Reading an antibody interface with a cyanovirin-N domain

The starting design is an antibody Fv set against a cyanovirin-N domain-containing protein from Botryobasidium botryosum FD-172 SS1, possibly just one domain of it. Every structure and binding outcome here is computed, not measured.

Target: MSFVDSSRDVHLDLDSVVLRAACQNEDGEWNESAFYLNHVLGNINGEFQWGEEDFSSSASDVRLEGDVLYATLQRVDGSLHHDAQICLGDRIRNINGGLVYVRCY

Starting design: VH: EVQLLESGGGLVQPGGSLRLSCAASGFTFDDTNTAWVRQAPGKGLEWVSRILSDGGGTHYADSVKGRFTISRDNSKNTLYLQMNSLRAEDTAVYYCAGGGAPPYYSEEPPSRRALGHWGQGTLVTVSS VL: DIQMTQSPSSLSASVGDRVTITCRASQSISISVAWYQQKPGKAPKLLIYKASNLQTGVPSRFSGSGSGTEFSLTISGLQPDDFATYYCQQNFQYPFTFGQGTKVEIK

A model of the two together, with the target as the first chain:
Amino acid sequence: MSFVDSSRDVHLDLDSVVLRAACQNEDGEWNESAFYLNHVLGNINGEFQWGEEDFSSSASDVRLEGDVLYATLQRVDGSLHHDAQICLGDRIRNINGGLVYVRCY
Amino acid sequence: EVQLLESGGGLVQPGGSLRLSCAASGFTFDDTNTAWVRQAPGKGLEWVSRILSDGGGTHYADSVKGRFTISRDNSKNTLYLQMNSLRAEDTAVYYCAGGGAPPYYSEEPPSRRALGHWGQGTLVTVSS
Amino acid sequence: DIQMTQSPSSLSASVGDRVTITCRASQSISISVAWYQQKPGKAPKLLIYKASNLQTGVPSRFSGSGSGTEFSLTISGLQPDDFATYYCQQNFQYPFTFGQGTKVEIK
């Protein structure tokens, strides 16, 4: 279940690579929430990797469409992976009005 | 009080095997990426291996690829290093280390790659 | 692999001095540098992460700077507790290589 199904105003602040949304809590109230993607997402040889960090230091053209993050990611050899993508809904959930990173087993 | 405690070091013949363990306490092990770093006597630090907190994403120095296997058991808060086909140049103090599980409320992203927690090390001697 | 070259390899300084240790990467690594202090017989201790961020509990006389390929660690007002070996480490891409170390000795 993606956080977008229980959230509104979902967008990406490109300056700091922060995912922002108004997330609905268990009482039906809308809480402003922010999640720093660089805390949990890295670039390993041109591919997004959960559990790593700071993907944006070797990325360009970062954008968000729905819950899918897109970027151009630099590979180890200097070549570029254009339009690399990852579904943020796979690991980011709305838990009681807050965006939370969860492990997928 | 964060603790990382290595064990399993000792004297082993070339070609032999050892398994190192690192018992963790005082922090959320399940959220912490962990690594092995070694230091040969009188020498500098050498990064050996890293494993992500969920047990995925294993990486190795070229000098140990194919011979060493990093693993972890989150139910036991324990990191492992299986060392096979040991060579004299593997002689070193082996440190268990963890990336920080720092407060995520800071605008400065916490570092999961910098090693903020270290064990005391365990000596592995490979000699005939 | 990314090479990390530290300089100097050793230095002598007095209590109260300002010392600077440099580290150069063989390719751009953004700000992905950590600095460690190690005393004989002890595990390393993290001082600085992401080039300039002070680790919790580290005295403010330690500071880091740099980006790209050139980085420095500065100790302002050297204390007796600061005589140790210092290492830089890049963590931009695997393997996360260390510099060769800089020994800071009492003059």

Numbering runs sequentially along each chain. The Fv surrounds an acidic target loop, Gly51 to Asp54. Heavy-chain Arg50 and Arg113 form salt bridges with target Glu52, and light-chain Lys50 with target Asp54. Heavy-chain Asp30 and Asp31 pair with target Arg103, while CDR-H3 lies against target Tyr36 and His39. Each trial mutates the template, the best design so far.

Q: In trial 1, do heavy-chain Asp31Glu and Arg113Gly make the binder stick better?

A: No, predicted binding is far worse, and no reliable pose emerges. Glycine at 113 in CDR-H3 cannot replace arginine's salt bridge to target Glu52 or its packing on Glu53. That looks costlier than lengthening the CDR-H1 acid paired with target Arg103, though the effects are not separated.

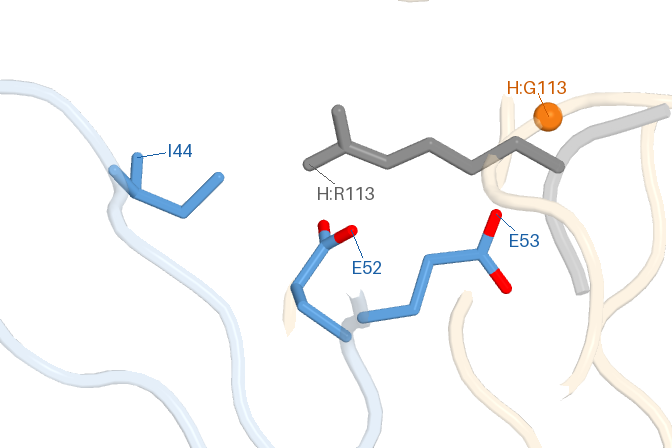
Heavy-chain Arg113Gly is overlaid near target Ile44, Glu52 and Glu53, with the old side chain gray, the new orange and target residues blue. In every panel, a dashed line is a polar contact in that particular model; the discussion ignores those that don't recur across predictions.

Q: Is trial 2, with heavy-chain Asp30Gln and light-chain Lys50Arg and Tyr94Arg, likely to gain or lose affinity?

A: It is predicted to lose heavily, with no convincing placement. Gln30 lacks the charge that paired with target Arg103, while light-chain Arg50 keeps the charge suited to target Asp54. In CDR-L3, Tyr94 packed against target Ile44 and Glu52 and hydrogen-bonded to the latter, a combination a flexible arginine may not reproduce.

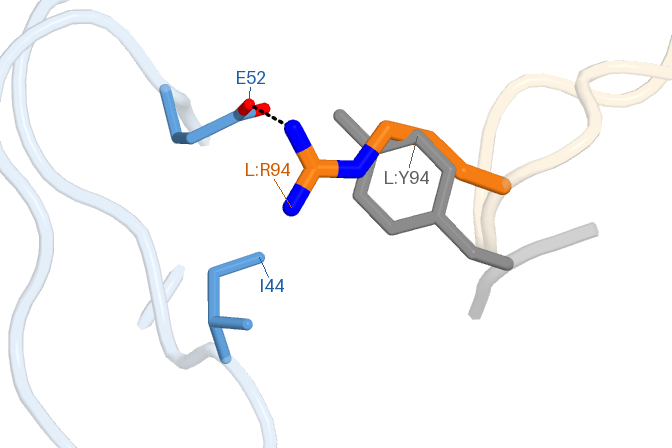
Light-chain Tyr94Arg is shown with target Ile44 and Glu52.

Q: Would trial 3's heavy-chain Arg50Lys and Leu52Tyr, with light-chain Tyr94Lys, be worth keeping?

A: No, predicted binding declines sharply, and the pose is uncertain. All three original residues touched target Glu52. In CDR-H2, lysine has less reach than arginine, and tyrosine may crowd the spot where leucine met target Gly51. Lys94 also gives up the aromatic ring.

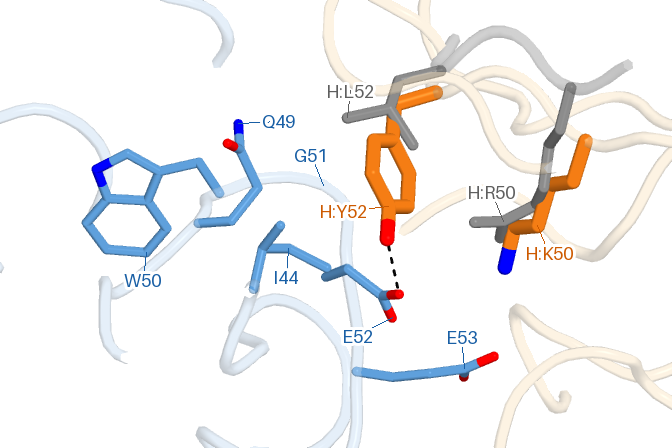
Heavy-chain Leu52Tyr and Arg50Lys appear beside the target stretch from Gln49 to Glu53.

Q: Does trial 4, combining heavy-chain Arg50Ser and Tyr104Asn with light-chain Gln93Glu, improve binding?

A: No, the prediction is much worse and gives no dependable pose. Ser50 cannot form a salt bridge with target Glu52, and Glu93 puts a charge where glutamine packed on hydrophobic target Val76. Either could hurt. Tyr104 only grazed target His39.

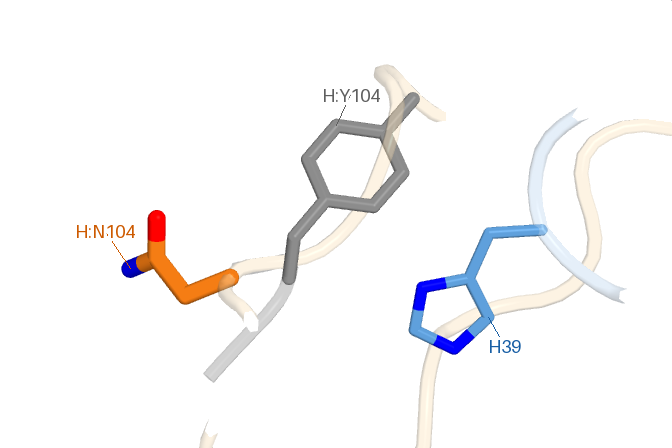
Heavy-chain Tyr104Asn is overlaid near target His39.

Q: Should we expect a gain or a loss from heavy-chain Asp30Gln and Pro109Glu in trial 5?

A: A large loss is predicted, again without a settled pose. Gln30 forgoes the charge pairing with target Arg103. Glu109 replaces a proline resting on target His39 and brings negative charge toward an already acidic surface, which may be unfavorable.

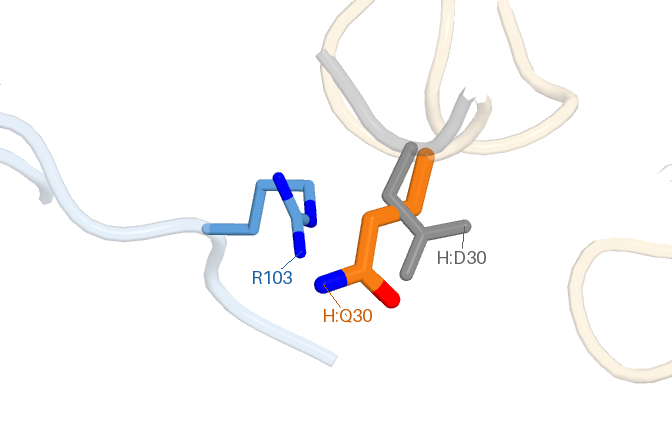
Heavy-chain Asp30Gln is overlaid beside target Arg103.

Q: Are heavy-chain Ser53Ala and Glu108Pro worth adopting in trial 6?

A: Yes, predicted binding improves, and this becomes the template. Contacts do not explain why: Glu108 only brushed target His39, and Pro108, Ser53 and Ala53 make no consistent target contact. Proline may stiffen CDR-H3, or shedding an acid may help.

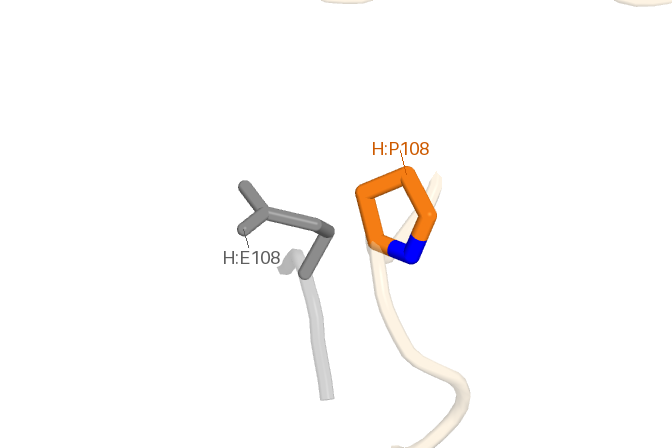
Heavy-chain Glu108Pro is shown in overlay, with no target residue close enough to draw.

Q: In trial 7, do heavy-chain Ser106Gly and Pro109Ala tighten binding?

A: No, predicted binding stays roughly where it was, so the template stands. Gly106 skims target Tyr36 as well as the His39 that serine skimmed. Ala109 loses most of proline's packing on target His39, while heavy-chain Pro108 settles against target Tyr36, perhaps compensating.

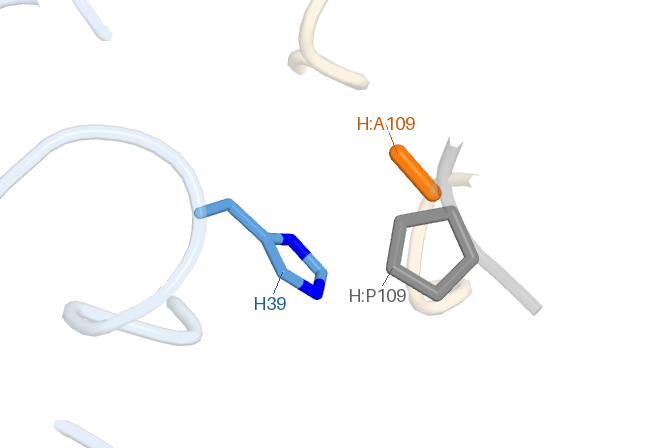
Heavy-chain Pro109Ala is shown with target His39.

Q: Is trial 8, with heavy-chain Leu52Val, Asp54Glu and Arg112Leu, likely to gain or lose affinity?

A: Neither; predicted affinity holds, although the binder shifts. Leu112 packs on target Asn38, His39 and Asp54 in place of arginine's hydrogen bonds to His39, Glu52 and Glu53. Val52 adds target Glu53 to its packing on Glu52, and Glu54 trades a salt bridge with target Arg91 for contact with His39.

Heavy-chain Asp30 and Asn33 lose their bonds to target Arg103 and Gly51, but heavy-chain Arg50, His59 and Arg113 gain bonds to the acidic loop. The exchanges seem to cancel, and the template stays.

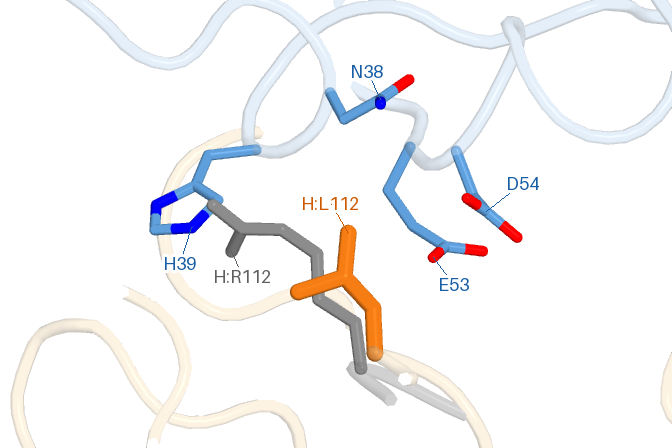
Heavy-chain Arg112Leu is shown in overlay with target Asn38, His39, Glu53 and Asp54.

Q: Would heavy-chain Pro102Ile, Ser106Gly and Pro109Ala be worth keeping in trial 9?

A: Yes, predicted binding improves, and all three enter the template. Ile102 packs on target Tyr101, where proline had no steady contact. Gly106 now bonds backbone to backbone with target Tyr36, and Ala109 both packs on target His39 and hydrogen-bonds to it through its own backbone. Heavy-chain Pro103 also meets target His39, and heavy-chain Tyr104 bonds to target Arg103 and the Tyr101 backbone. Heavy-chain Asp30 loses its salt bridge.

Trial 7 differs only by lacking Pro102Ile, so that mutation makes the difference in this setting. Isoleucine offers a hydrophobic surface to the aromatic ring, and removing proline may let CDR-H3 settle along the target's strands.

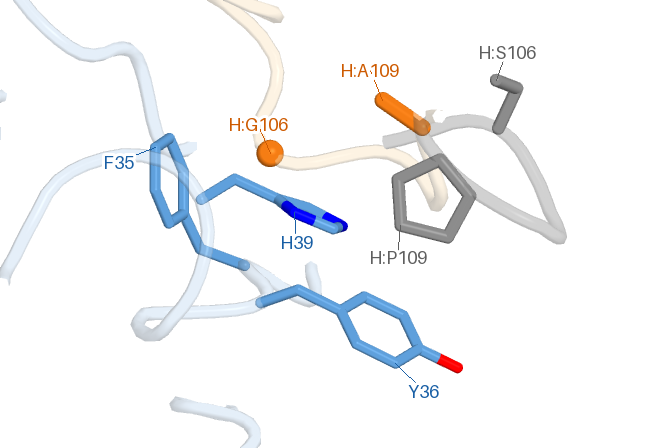
Heavy-chain Ser106Gly and Pro109Ala are shown in overlay with target Phe35, Tyr36 and His39.

Q: Does trial 10, with heavy-chain Glu107Leu and Pro108Tyr and light-chain Ser30Asn, make the binder stick better?

A: No, predicted binding is far worse. Leu107 packs on target Ala34 and Tyr36 instead of bonding through its backbone to His39. Tyr108 gives up proline's packing on target Tyr36 and scarcely reaches His39. Light-chain position 30 grazes target Ser57 either way.

Heavy-chain Tyr104, Ala109 and Ser111 also lose contacts, suggesting a displaced CDR-H3. Regained salt bridges from heavy-chain Asp30 and Asp54 do not make up for it.

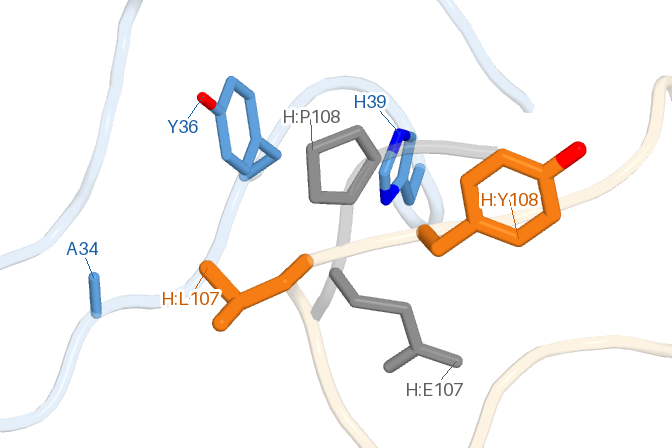
Heavy-chain Glu107Leu and Pro108Tyr appear with target Ala34, Tyr36 and His39.

Q: Will trial 11, with heavy-chain Leu52Met, Pro108Phe and Arg112Lys, gain or lose affinity?

A: A steep loss is predicted, with no trustworthy pose. Leu52 packed on target Gly51 and Glu52, and Arg112 bonded to the target backbone there and at His39; their replacements may fit less well. As in trial 10, an aromatic replaces the proline against target Tyr36, possibly distorting CDR-H3.

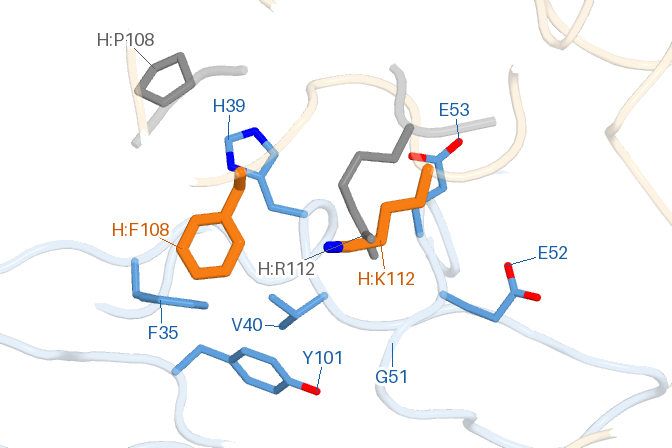
Heavy-chain Arg112Lys and Pro108Phe are shown with target residues including Phe35, His39, Gly51 and Glu52.

Q: Are heavy-chain Arg112Thr and Ala114Ser worth adopting in trial 12?

A: Not especially; predicted binding barely changes, and the template stays. Thr112 drops arginine's bonds to the target backbone but keeps its own backbone bond to target Glu53 and adds a side-chain one, which may compensate. Heavy-chain Arg113 loses its backbone bond to Glu53. Position 114 makes no lasting contact either way.

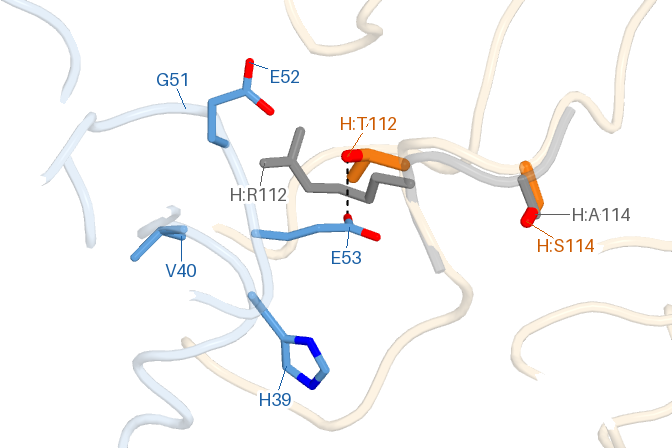
Heavy-chain Arg112Thr and Ala114Ser appear with target His39, Val40 and Gly51 to Glu53.

Q: In trial 13, do heavy-chain Gly56Ser, Arg112Thr and Gly116Gln improve binding?

A: No, predicted binding is about level, leaving the template unchanged. The same exchange of bonds around target Glu53 recurs, and positions 56 and 116 have no steady target contact before or after. Position 112 apparently does not require a positive charge.

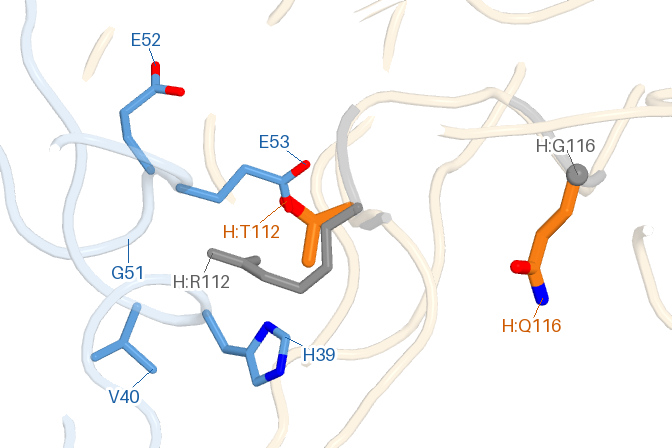
Heavy-chain Arg112Thr and Gly116Gln appear with target His39, Val40 and Gly51 to Glu53.

Q: Is trial 14, with heavy-chain Leu52Val and Pro103Ala and light-chain Tyr94Lys, likely to gain or lose affinity?

A: It is predicted to lose a great deal, and its placement is unreliable. The heavy-chain mutations shrink side chains that packed on target Gly51, Glu52 and His39. Val52 was tolerated in trial 8, albeit in a shifted pose, so suspicion falls more on Ala103 or on losing Tyr94's ring against target Ile44.

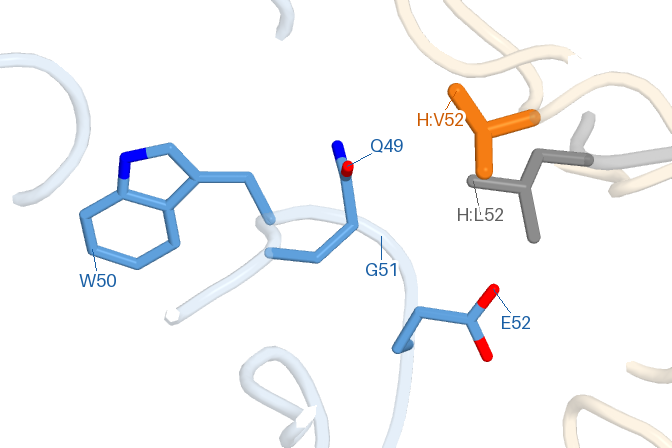
Heavy-chain Leu52Val is shown beside target Gln49 to Glu52.

Q: Would trial 15's heavy-chain His59Tyr and Arg112His, with light-chain Tyr94Arg, be worth keeping?

A: No, predicted binding falls sharply, with no clear pose. His59 lightly touched target Ile44 and Glu52, and His112 probably cannot match arginine's reach to the target backbone. Every variant with a basic residue at light-chain 94 has fared badly, suggesting that charge cannot replace tyrosine's fit, though other mutations always came along.

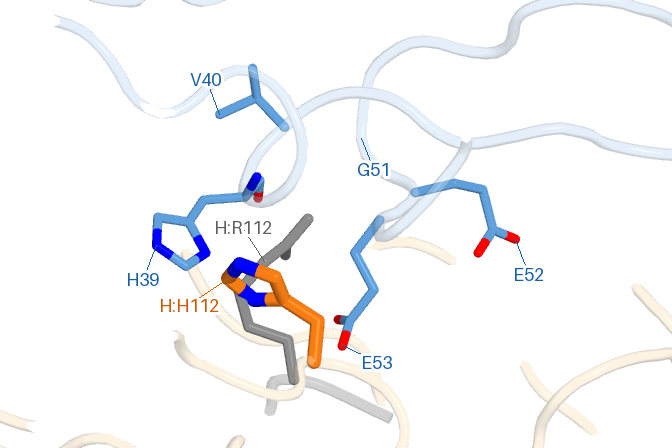
Heavy-chain Arg112His is overlaid near target His39, Val40 and Gly51 to Glu53.

Q: Does trial 16, with heavy-chain Tyr105Ser and Gly106Val and light-chain Phe92Leu, tighten binding?

A: No, predicted binding is much worse. Ser105 loses tyrosine's packing on target Val100, and Val106 loses the backbone bond to target Tyr36, perhaps because a branched residue cannot adopt glycine's shape. Both merely brush Tyr36. Leu92 only grazes target Ser57, where phenylalanine covered Ser57 and Ser58. Heavy-chain Tyr104 also lets go of target Tyr101 and Arg103.

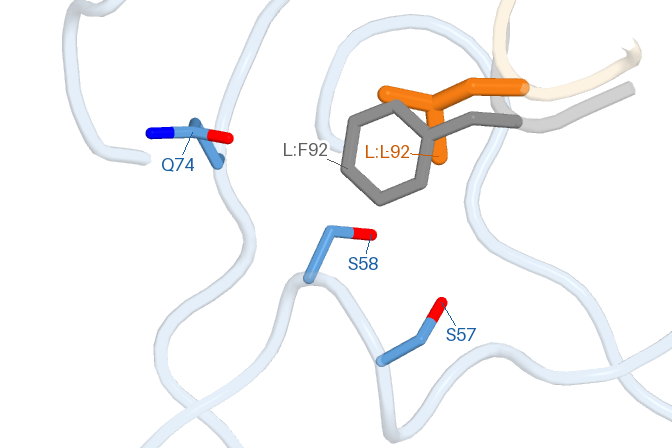
Light-chain Phe92Leu is shown with target Ser57, Ser58 and Gln74.

The best design overall comes from trial 9 and carries heavy-chain Ser53Ala, Pro102Ile, Ser106Gly, Glu108Pro and Pro109Ala. It is predicted to bind far better than the start, with a confidently modelled interface.

Final design: VH: EVQLLESGGGLVQPGGSLRLSCAASGFTFDDTNTAWVRQAPGKGLEWVSRILADGGGTHYADSVKGRFTISRDNSKNTLYLQMNSLRAEDTAVYYCAGGGAIPYYGEPAPSRRALGHWGQGTLVTVSS VL: DIQMTQSPSSLSASVGDRVTITCRASQSISISVAWYQQKPGKAPKLLIYKASNLQTGVPSRFSGSGSGTEFSLTISGLQPDDFATYYCQQNFQYPFTFGQGTKVEIK

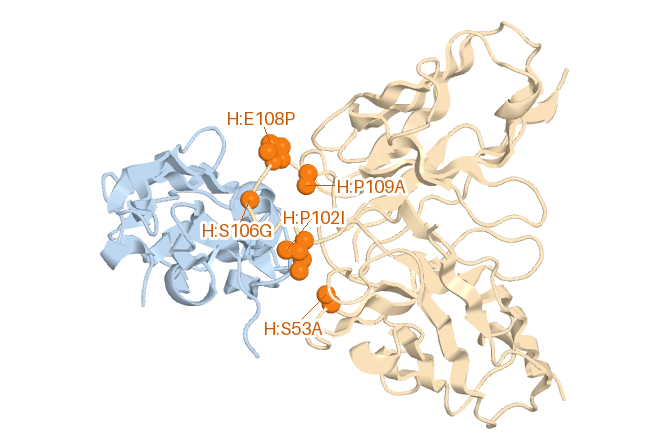
The whole final complex shows the target in pale blue, the binder in pale orange and side chains that differ from the start as orange spheres.

The predictions favor a binder that surrounds the target's acidic loop with both charge and close packing: heavy-chain Arg50 and Arg113 at Glu52, light-chain Lys50 at Asp54, and light-chain Tyr94 against Ile44 and Glu52. They also favor keeping heavy-chain Asp30 and Asp31 near target Arg103, and aromatic light-chain Phe92 over target Ser57 and Ser58.

In CDR-H3, they favor hydrophobic Ile102 and aromatic Tyr104 and Tyr105 along target Val100 and Tyr101, with compact Gly106, Pro108 and Ala109 letting the loop lie close to target Tyr36 and His39. Heavy-chain 112 accepts arginine or threonine. Changes to avoid, all judged from combined mutations, are bulk at heavy-chain 106 or 108, a basic residue at light-chain 94, and loss of the arginines facing target Glu52.